Biochemist: An arginine stands out at this site, on a helix lined with leucines and aspartates. The target is a cyanophycin synthase-like N-terminal domain-containing protein from Eggerthellaceae: MLVLERIAVRADRISVLVRLAPGAPRRTDAALAARVVAAFPDLPRHACVNDRGSTFSAVMNDTPLPHLLEHLVISLMLRDDATPAHAVHVGTTEWLNEAEGLARVEVTYTDDLVALRALRDATAFLNDEGRE

The starting antibody Fv is: VH: DVQLQESGPSLVKPSQTLSLTCSVTGDSITIGMGSWIRKFPGNRLEYMGFVLLTGRTGYNPSLKSRISITRDTSKNQYYLDLNSVTTEDTATYYCANEFNFYWGQGTLVTVSA VL: DIVLTQSPATLSVTPGNSVSLSCRASQSVNSKLHWYQQKSHESPRLLIKYASTRDSGIPSRFSGSGSGTDFTLSINSVETEDFGMYFCQQEYGTLLTFGGGTKLEIK

Predicted complex (target, then binder):
């Protein structure tokens, strides 16, 4: 469903190329969003620059799947006990080639190990929800 | 497919430095979270430490300052150096990728006079 | 230091019967606990990740449960290929730790 092709880790951020498998959905829908929010109840309240509102809730039912991945990584980093309580993470997602399902996801982090584990776990979560 | 392969000596004398190489083939993403684990006679596993793509390391306190884990991303390799070995360091040594949970096949290192 | 205590150290079982293996953590690891199988002369094989999620290709007779400090690996109807060592491993801390293992052997 999602394949990570390249990870670059810089001093304060992680940048990843994400490829969607040919049969994978390009965008979320309400059913997927509902299942994801059950596991990640903070997700709708994430601050998010979008064309419909100021939080992820405004778009979460119909947004690019890599955009959901971005917010899952942020959620996992924020729930990690090693993350400072006041940490703020900034993320961006953009299609590099929408027809081929290739996107770039970038998030800032406070701890590179936490960020790498969050990326691994968020990707695995989405791939598991896409099965069955 | 990703593969990890340990290489290095099978016999090391006490007081010497044990040096091992983990070679990773397939996907370069695997070197982002590399680690070393060893299994002692009697089947006890011990996590030795990790190295990240950033160069950050973390080491098991029981190994104190004897351990060094380094990487060379251009060769898709990472390395273990364990100084001042004793017979109690005799074990099967594994490298592992913590991003995808893959382990190498392991290499037995015997420390003997 | 997060200590994982596995019990029993050895489990003898007749194929076809079911078993449960215990792993107890010295502090909460939330759900960041994994189970590995290691057969003689082989590398460890991931069975269960995040306490309860089977890894791809793992038979459905393996299941995991628990969170926090108490975790269980269950094997329903043990088969002859299941004999070997079983380890739990936590990923809550920066450094990973392993349990002492449970040897599953034929009765």
């Amino acid at each position: 469903m999602l394949v990570l092709e390249r990870i670059a880790v810089r001093a304060d951020r992680i940048s990843v190329l994400v490829r969607l498998a040919p049969g994978a959905p390009r965008r979320t829908d309400a059913a997927l969003a509902a299942r994801v929010v059950a596991a990640f109840p903070d997700l709708p309240r994430h601050a998010c620059v979008n064309d419909r509102g100021s939080t992820f809730s405004a778009v979460m039912n119909d947004t690019p799947l890599p955009h959901l991945l971005e917010h899952l990584v942020i959620s996992l980093m924020l729930r990690d006990d090693a993350t400072p309580a006041h940490a703020v993470h900034v993320g961006t997602t953009e299609w590099l080639n929408e027809a081929e399902g290739l996107a770039r996801v970038e998030v800032t982090y406070t701890d590179d190990l936490v960020a790498l584990r969050a990326l691994r776990d968020a990707t695995a979560f989405l791939n598991d929800e896409g099965r069955e | 497919d990703v593969q990890l392969q340990e290489s290095g000596p099978s016999l090391v004398k006490p007081s010497q430095t044990l040096s091992l190489t983990c070679s990773v083939t397939g996907d370069s993403i695997t070197i982002g979270m590399g680690s070393w684990i060893r299994k002692f006679p009697g089947n006890r596993l011990e996590y030795m430490g990790f190295v990240l793509l950033t160069g950050r390391t973390g080491y098991n306190p029981s190994l104190k300052s004897r351990i060094s884990i380094t990487r060379d991303t251009s060769k898709n390799q990472y390395y273990l150096d364990l100084n001042s070995v004793t017979t109690e360091d005799t074990a099967t040594y594994y490298c592992a990728n913590e991003f995808n949970f893959y382990w190498g096949q392991g290499t037995l290192v015997t420390v003997s006079a | 230091d997060i200590v994982l205590t596995q019990s029993p150290a050895t489990l003898s079982v007749t194929p076809g019967n079911s078993v449960s293996l215990s792993c107890r953590a010295s502090q909460s690891v939330n759900s960041k606990l994994h189970w590995y199988q290691q057969k003689s002369h082989e590398s460890p094989r991931l069975l269960i990740k995040y306490a309860s999620t089977r890894d791809s290709g793992i038979p459905s007779r393996f299941s995991g449960s628990g969170s926090g400090t108490d975790f269980t690996l269950s094997i329903n109807s043990v088969e002859t290929e299941d004999f070997g060592m079983y380890f739990c491993q936590q990923e809550y801390g920066t450094l990973l730790t392993f349990g002492g293992g449970t040897k599953l052997e034929i009765k």

Structural biologist: Every structure and outcome here is computed, not measured. Numbering runs sequentially along each chain; binder residues carry VH or VL, and the others are the target's.

That arginine, Arg120, lies against VH Phe99 and VH Phe101 of CDR-H3. VL Glu91 in CDR-L3 forms salt bridges to it and to Arg117, while VH Arg56 in CDR-H2 pairs with Asp111 and Asp112.

Biochemist: What does the opening round, VH F50Q/L53W/F99Q/F101Y, do?

Structural biologist: It ranks far worse, with no reliable pose. In the parent, VH Phe99 nestles against Leu4, Ile7 and Leu119. Polar glutamine probably suits that greasy patch poorly, though the other swaps may contribute.

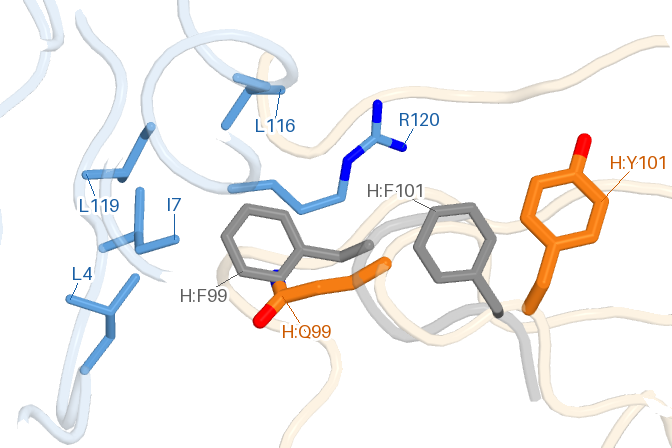
VH F99Q/F101Y overlaid on the parent's pose near Leu4, Ile7 and Arg120, with old side chains gray, new ones orange and target residues blue. Only one of the repeated predictions is pictured each time, with dashes for its possible hydrogen bonds; the text goes by what most predictions agree on, which may be fewer bonds.

Biochemist: And VH T54L/R56N/F99L with VL G93Y?

Structural biologist: That is far inferior by the score, and its placement is uncertain. Leucine cannot reproduce the hydrogen bond from VH Thr54 to Asp112, and asparagine lacks the charge of VH Arg56, so CDR-H2 plausibly loses its match to the acidic patch.

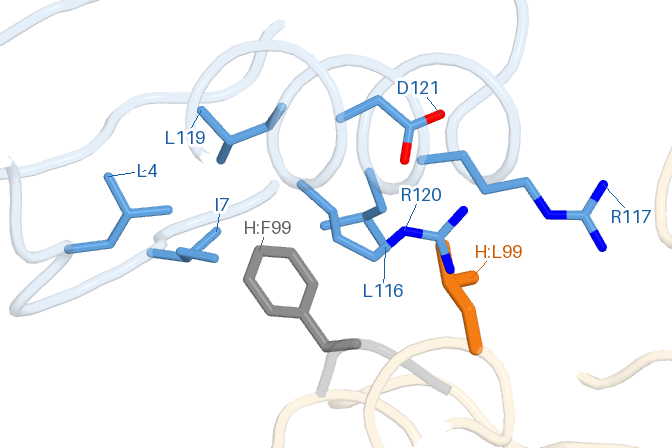
VH F99L overlaid on the parent's pose near Leu4, Ile7, Leu119 and Arg120.

Biochemist: What about VH G32L with VL E91D?

Structural biologist: It ranks better and becomes the parent. The shorter VL Asp91 keeps the Arg120 salt bridge but gives up Arg117. VL Lys32 in CDR-L1 switches from Asp80 to Asp121, also approaching both arginines. VH Leu32 in CDR-H1 has no stable contact in this model, so the contacts leave the gain largely unexplained.

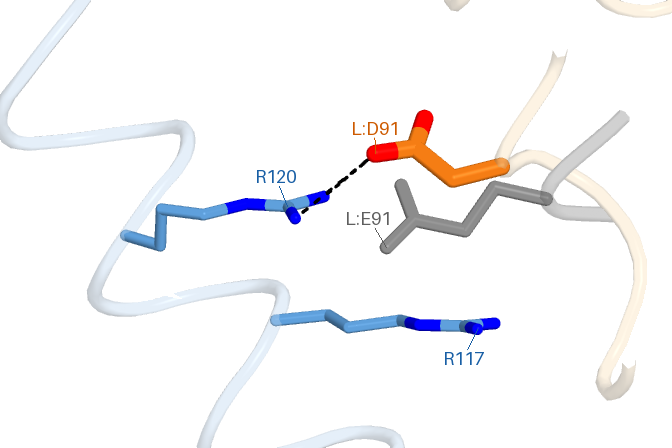
VL E91D beside Arg117 and Arg120.

Biochemist: How does VH G34W with VL D91E fare?

Structural biologist: The modelled interaction gets much weaker. Glutamate regains the Arg117 salt bridge, but VH Phe99 loses Leu4 and Leu119. The tryptophan finds no lasting target contact; its bulk may distort the loops from within.

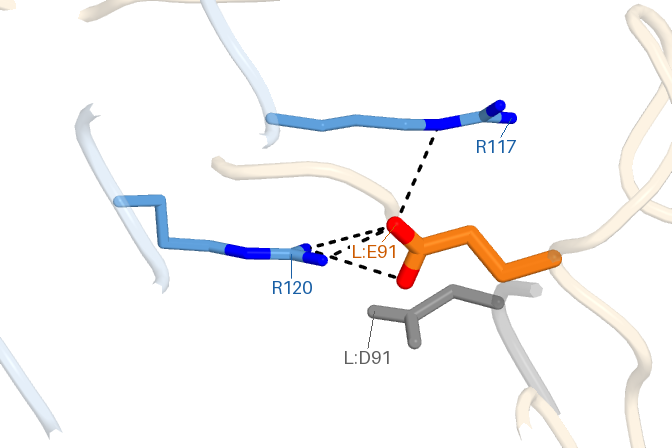
VL D91E beside Arg117 and Arg120.

Biochemist: And VH T30Y/F99M with VL Y50I/D91R?

Structural biologist: They are expected to hurt greatly, and no dependable pose emerges. VL Arg91 would put positive charge where an acid pairs with Arg120. In CDR-L2, isoleucine lacks the hydroxyl of VL Tyr50, a residue that hydrogen-bonds to Arg120 and Asp121. Either could matter.

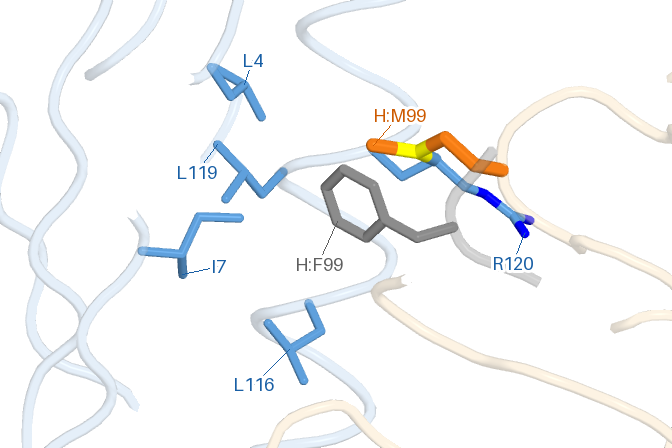
VH F99M with Leu4, Ile7, Leu119 and Arg120.

Biochemist: What comes of VH M33D/L52I/T54R with VL R54E?

Structural biologist: It ranks worse. VH Asp33 loses methionine's contact with Leu116, as might be expected of a charge beside a nonpolar surface, and VH Ile52 also lets go of Leu116. VH Arg54 lies along Val9, Arg10 and Ala11, abandoning the Asp112 hydrogen bond.

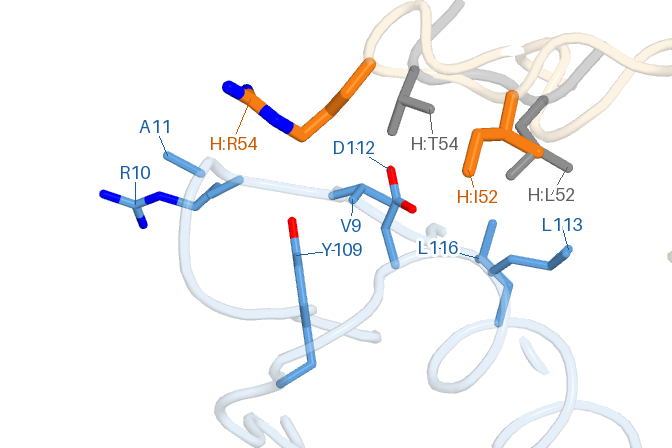
VH T54R/L52I near Val9, Arg10, Asp112 and Leu113.

Biochemist: What about VH M33I with VL G93A/T94R/L96D?

Structural biologist: This is superior by the score and is carried forward. In CDR-L3, VL Asp96 forms a salt bridge with Arg117, which leucine only grazes. VL Arg94 adds one with Asp111 while still resting on Leu113, and both it and VL Ala93 preserve backbone hydrogen bonds to Arg117. VH Ile33 covers Leu113 as well as Leu116. Charge pairing and packing probably both contribute, but no swap is isolated.

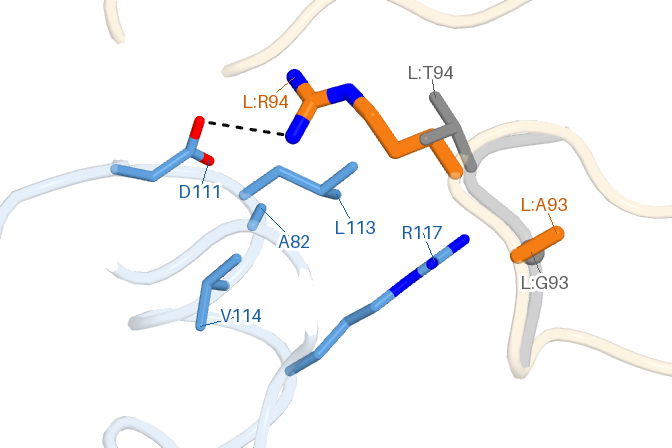
VL T94R/G93A near Asp111, Leu113 and Arg117.

Biochemist: And VH L52K with VL K32H?

Structural biologist: It ranks far worse, without a trustworthy pose. VH Leu52 normally rests on Asp112 and Leu113, and VL Lys32 pairs with Asp121. Mostly neutral histidine might ease repulsion from Arg120, but would probably sacrifice that salt bridge.

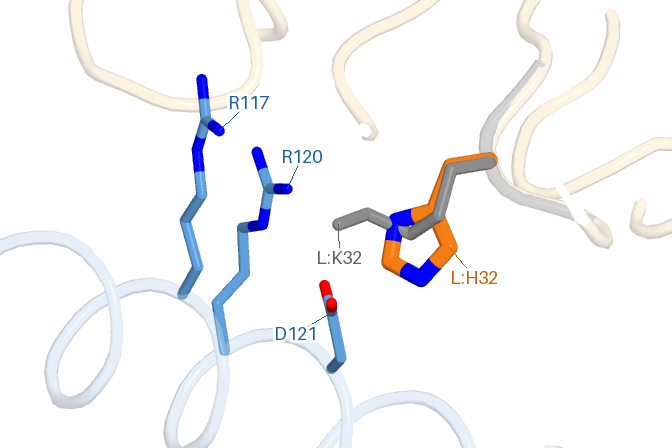
VL K32H overlaid on the parent's pose near Arg117, Arg120 and Asp121.

Biochemist: How about VH L52I/F101L with VL T53S/A93L?

Structural biologist: The modelled interaction gets weaker. VH Ile52 and VL Leu93 keep the existing contacts, but VH Leu101 only brushes Arg120, suggesting that a flat ring supports the arginine better. VL Ser53 loses marginal contact with Asp128 and Arg131.

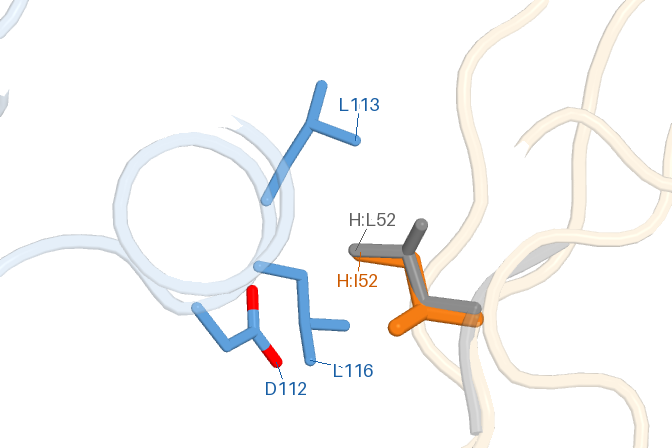
VH L52I beside Asp112, Leu113 and Leu116.

Biochemist: What happens with VH L32N/F50Y/F101Y and VL R94H?

Structural biologist: That round is far inferior by the score. In this parent VH Leu32 lies against Ile7 and Leu116, and polar asparagine loses both. VL His94 trades the Asp111 salt bridge for a hydrogen bond and drops the backbone bond to Arg117. The tyrosines retain their packing, but VH Thr54 separates from Asp112.

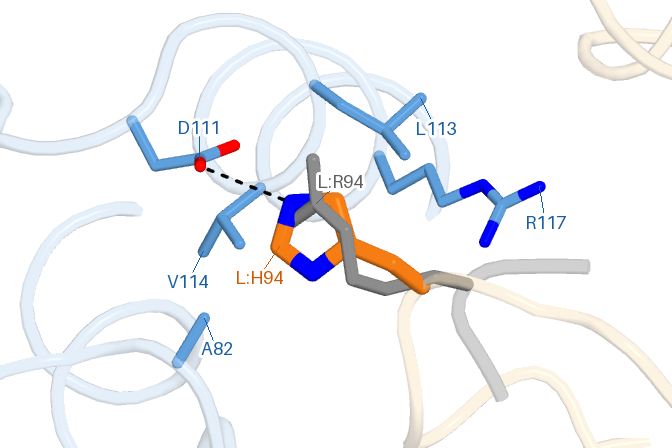
VL R94H near Asp111, Leu113 and Arg117.

Biochemist: And VH F50Y/T54N with VL D91N/Y92G?

Structural biologist: The combination is expected to hurt. VH Asn54 still hydrogen-bonds to Asp112, whereas VL Asn91 hardly reaches either arginine. Asparagine resembles aspartate without the charge, making the lost Arg120 salt bridge a likely cause.

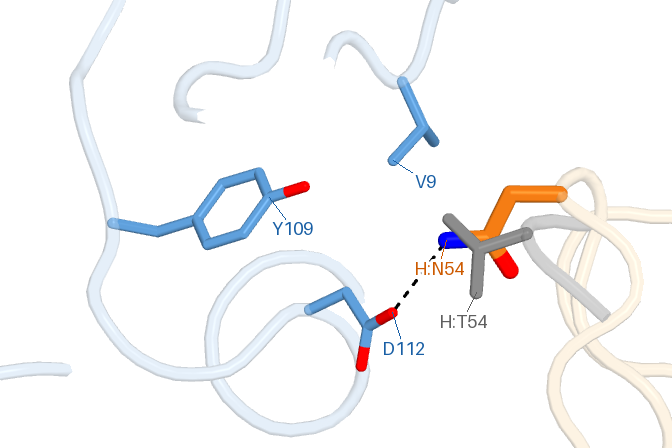
VH T54N near Val9, Tyr109 and Asp112.

Biochemist: What of VH L32G with VL D91E/R94T/D96L?

Structural biologist: Restoring these starting residues ranks far worse. VL Thr94 and VL Leu96 forfeit the salt bridges to Asp111 and Arg117, and glycine gives up the packing on Ile7 and Leu116. VL Glu91 bridges both arginines, apparently without making up the difference.

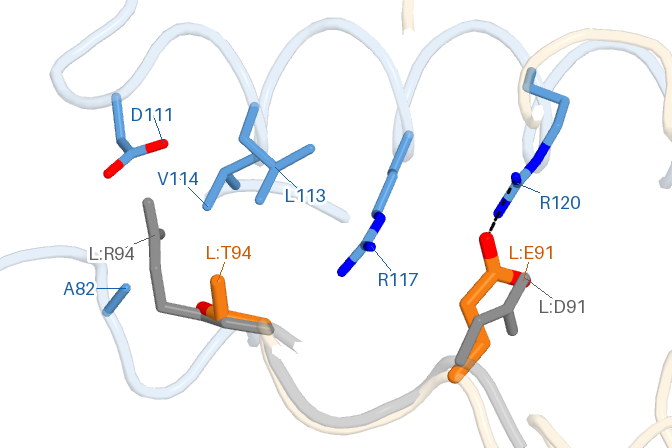
VL R94T/D91E near Asp111, Arg117 and Arg120.

Biochemist: How does VH I33V with VL Y92G do?

Structural biologist: It is inferior by the score. Valine still meets Leu113 and Leu116, and VL Tyr92 has only glancing contacts to lose, so direct contacts explain little. VH Phe99 does leave Ile7, as in the other round containing VL Y92G; perhaps glycine loosens the neighbouring loops.

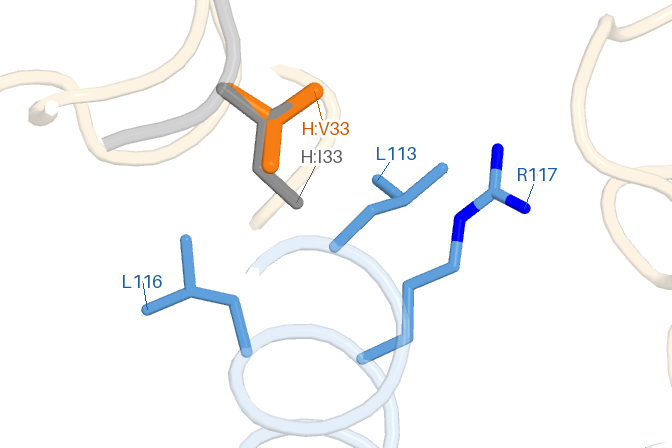
VH I33V beside Leu113, Leu116 and Arg117.

Biochemist: And VH L53I with VL R94I?

Structural biologist: The ranking is essentially unchanged, so the parent stays. VH Ile53 touches Val9 as leucine does. VL Ile94 loses the Asp111 salt bridge but retains the Leu113 packing and the backbone bond to Arg117, suggesting that these matter more than its charge.

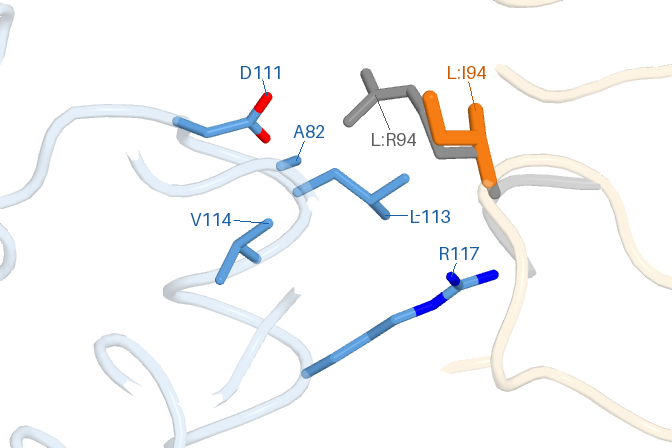
VL R94I near Asp111, Leu113 and Arg117.

Biochemist: What about VH L32G/L53I with VL D55E/D96I?

Structural biologist: Here the modelled interaction gets weaker. VL Ile96 cannot pair with Arg117, and VH Gly32 leaves Ile7 and Leu116. Those losses seem the likeliest causes, since VH Ile53 keeps Val9 and neither acid at VL position 55 engages the target.

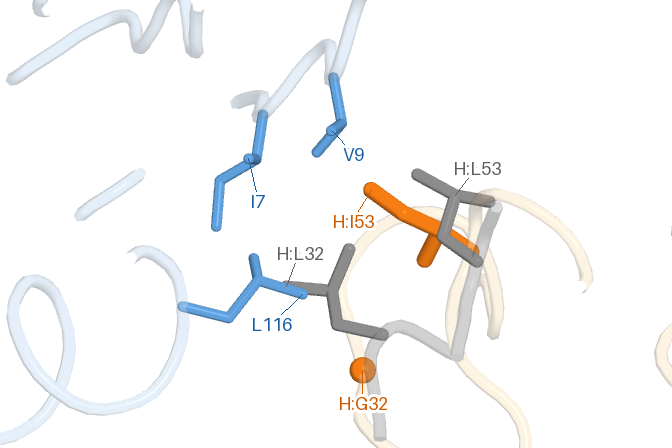
VH L53I/L32G near Ile7, Val9 and Leu116.

Biochemist: And VH I33D/F50V with VL A93F/R94M?

Structural biologist: It ranks far worse and cannot be placed with confidence. In the parent, VH Ile33, VH Phe50 and VL Arg94 all touch Leu113. Adding an acid and removing a ring probably disrupts that cluster, while VL Phe93 may crowd it.

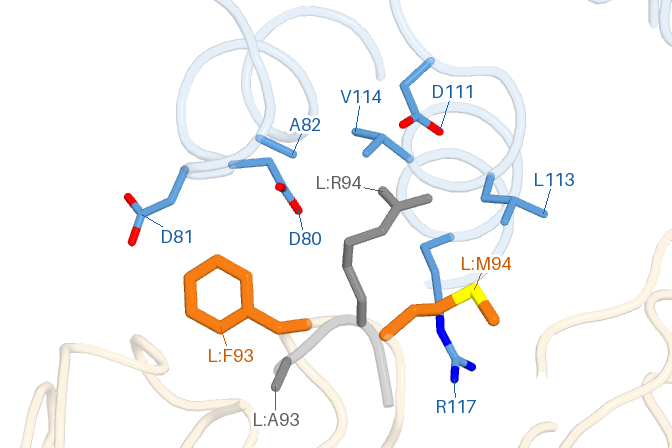
VL R94M/A93F overlaid on the parent's pose near Asp81, Asp111, Leu113 and Arg117.

Biochemist: Which design ranks best overall?

Structural biologist: The one carrying VH G32L/M33I and VL E91D/G93A/T94R/L96D. It ranks better than the start, with a confidently predicted interface: VH: DVQLQESGPSLVKPSQTLSLTCSVTGDSITILIGSWIRKFPGNRLEYMGFVLLTGRTGYNPSLKSRISITRDTSKNQYYLDLNSVTTEDTATYYCANEFNFYWGQGTLVTVSA VL: DIVLTQSPATLSVTPGNSVSLSCRASQSVNSKLHWYQQKSHESPRLLIKYASTRDSGIPSRFSGSGSGTDFTLSINSVETEDFGMYFCQQDYARLDTFGGGTKLEIK

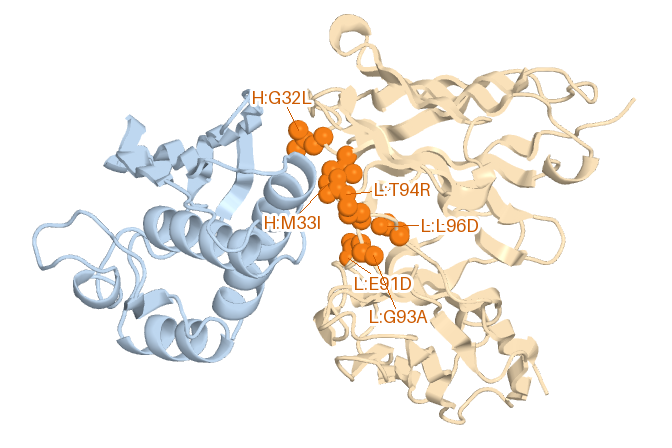
The final complex, with the target pale blue, the binder pale orange and side chains that differ from the start as orange spheres.

Biochemist: So what does this target want from a binder?

Structural biologist: Because the swaps come in groups, individual preferences are inferences. The predictions favor aspartates at VL 91 and VL 96 facing Arg120 and Arg117, a ring at VH 101 against Arg120, and CDR-L3 backbone bonds to Arg117. For the target's acids, they favor VH Thr54 and VH Arg56 near Asp112, and VL Lys32 and VL Tyr50 at Asp121.

On the nonpolar surface, they favor VH Phe99 against Leu4, Ile7 and Leu119, with VH Leu32, VH Ile33, VH Phe50 and VH Leu52 covering Leu113 and Leu116. VL 94 accepts arginine or isoleucine, both lying against Leu113. Designs tend to rank worse when they put polar residues in those nonpolar VH positions, remove the CDR-L3 acids, add bulk at VH 34 or place glycine at VL 92.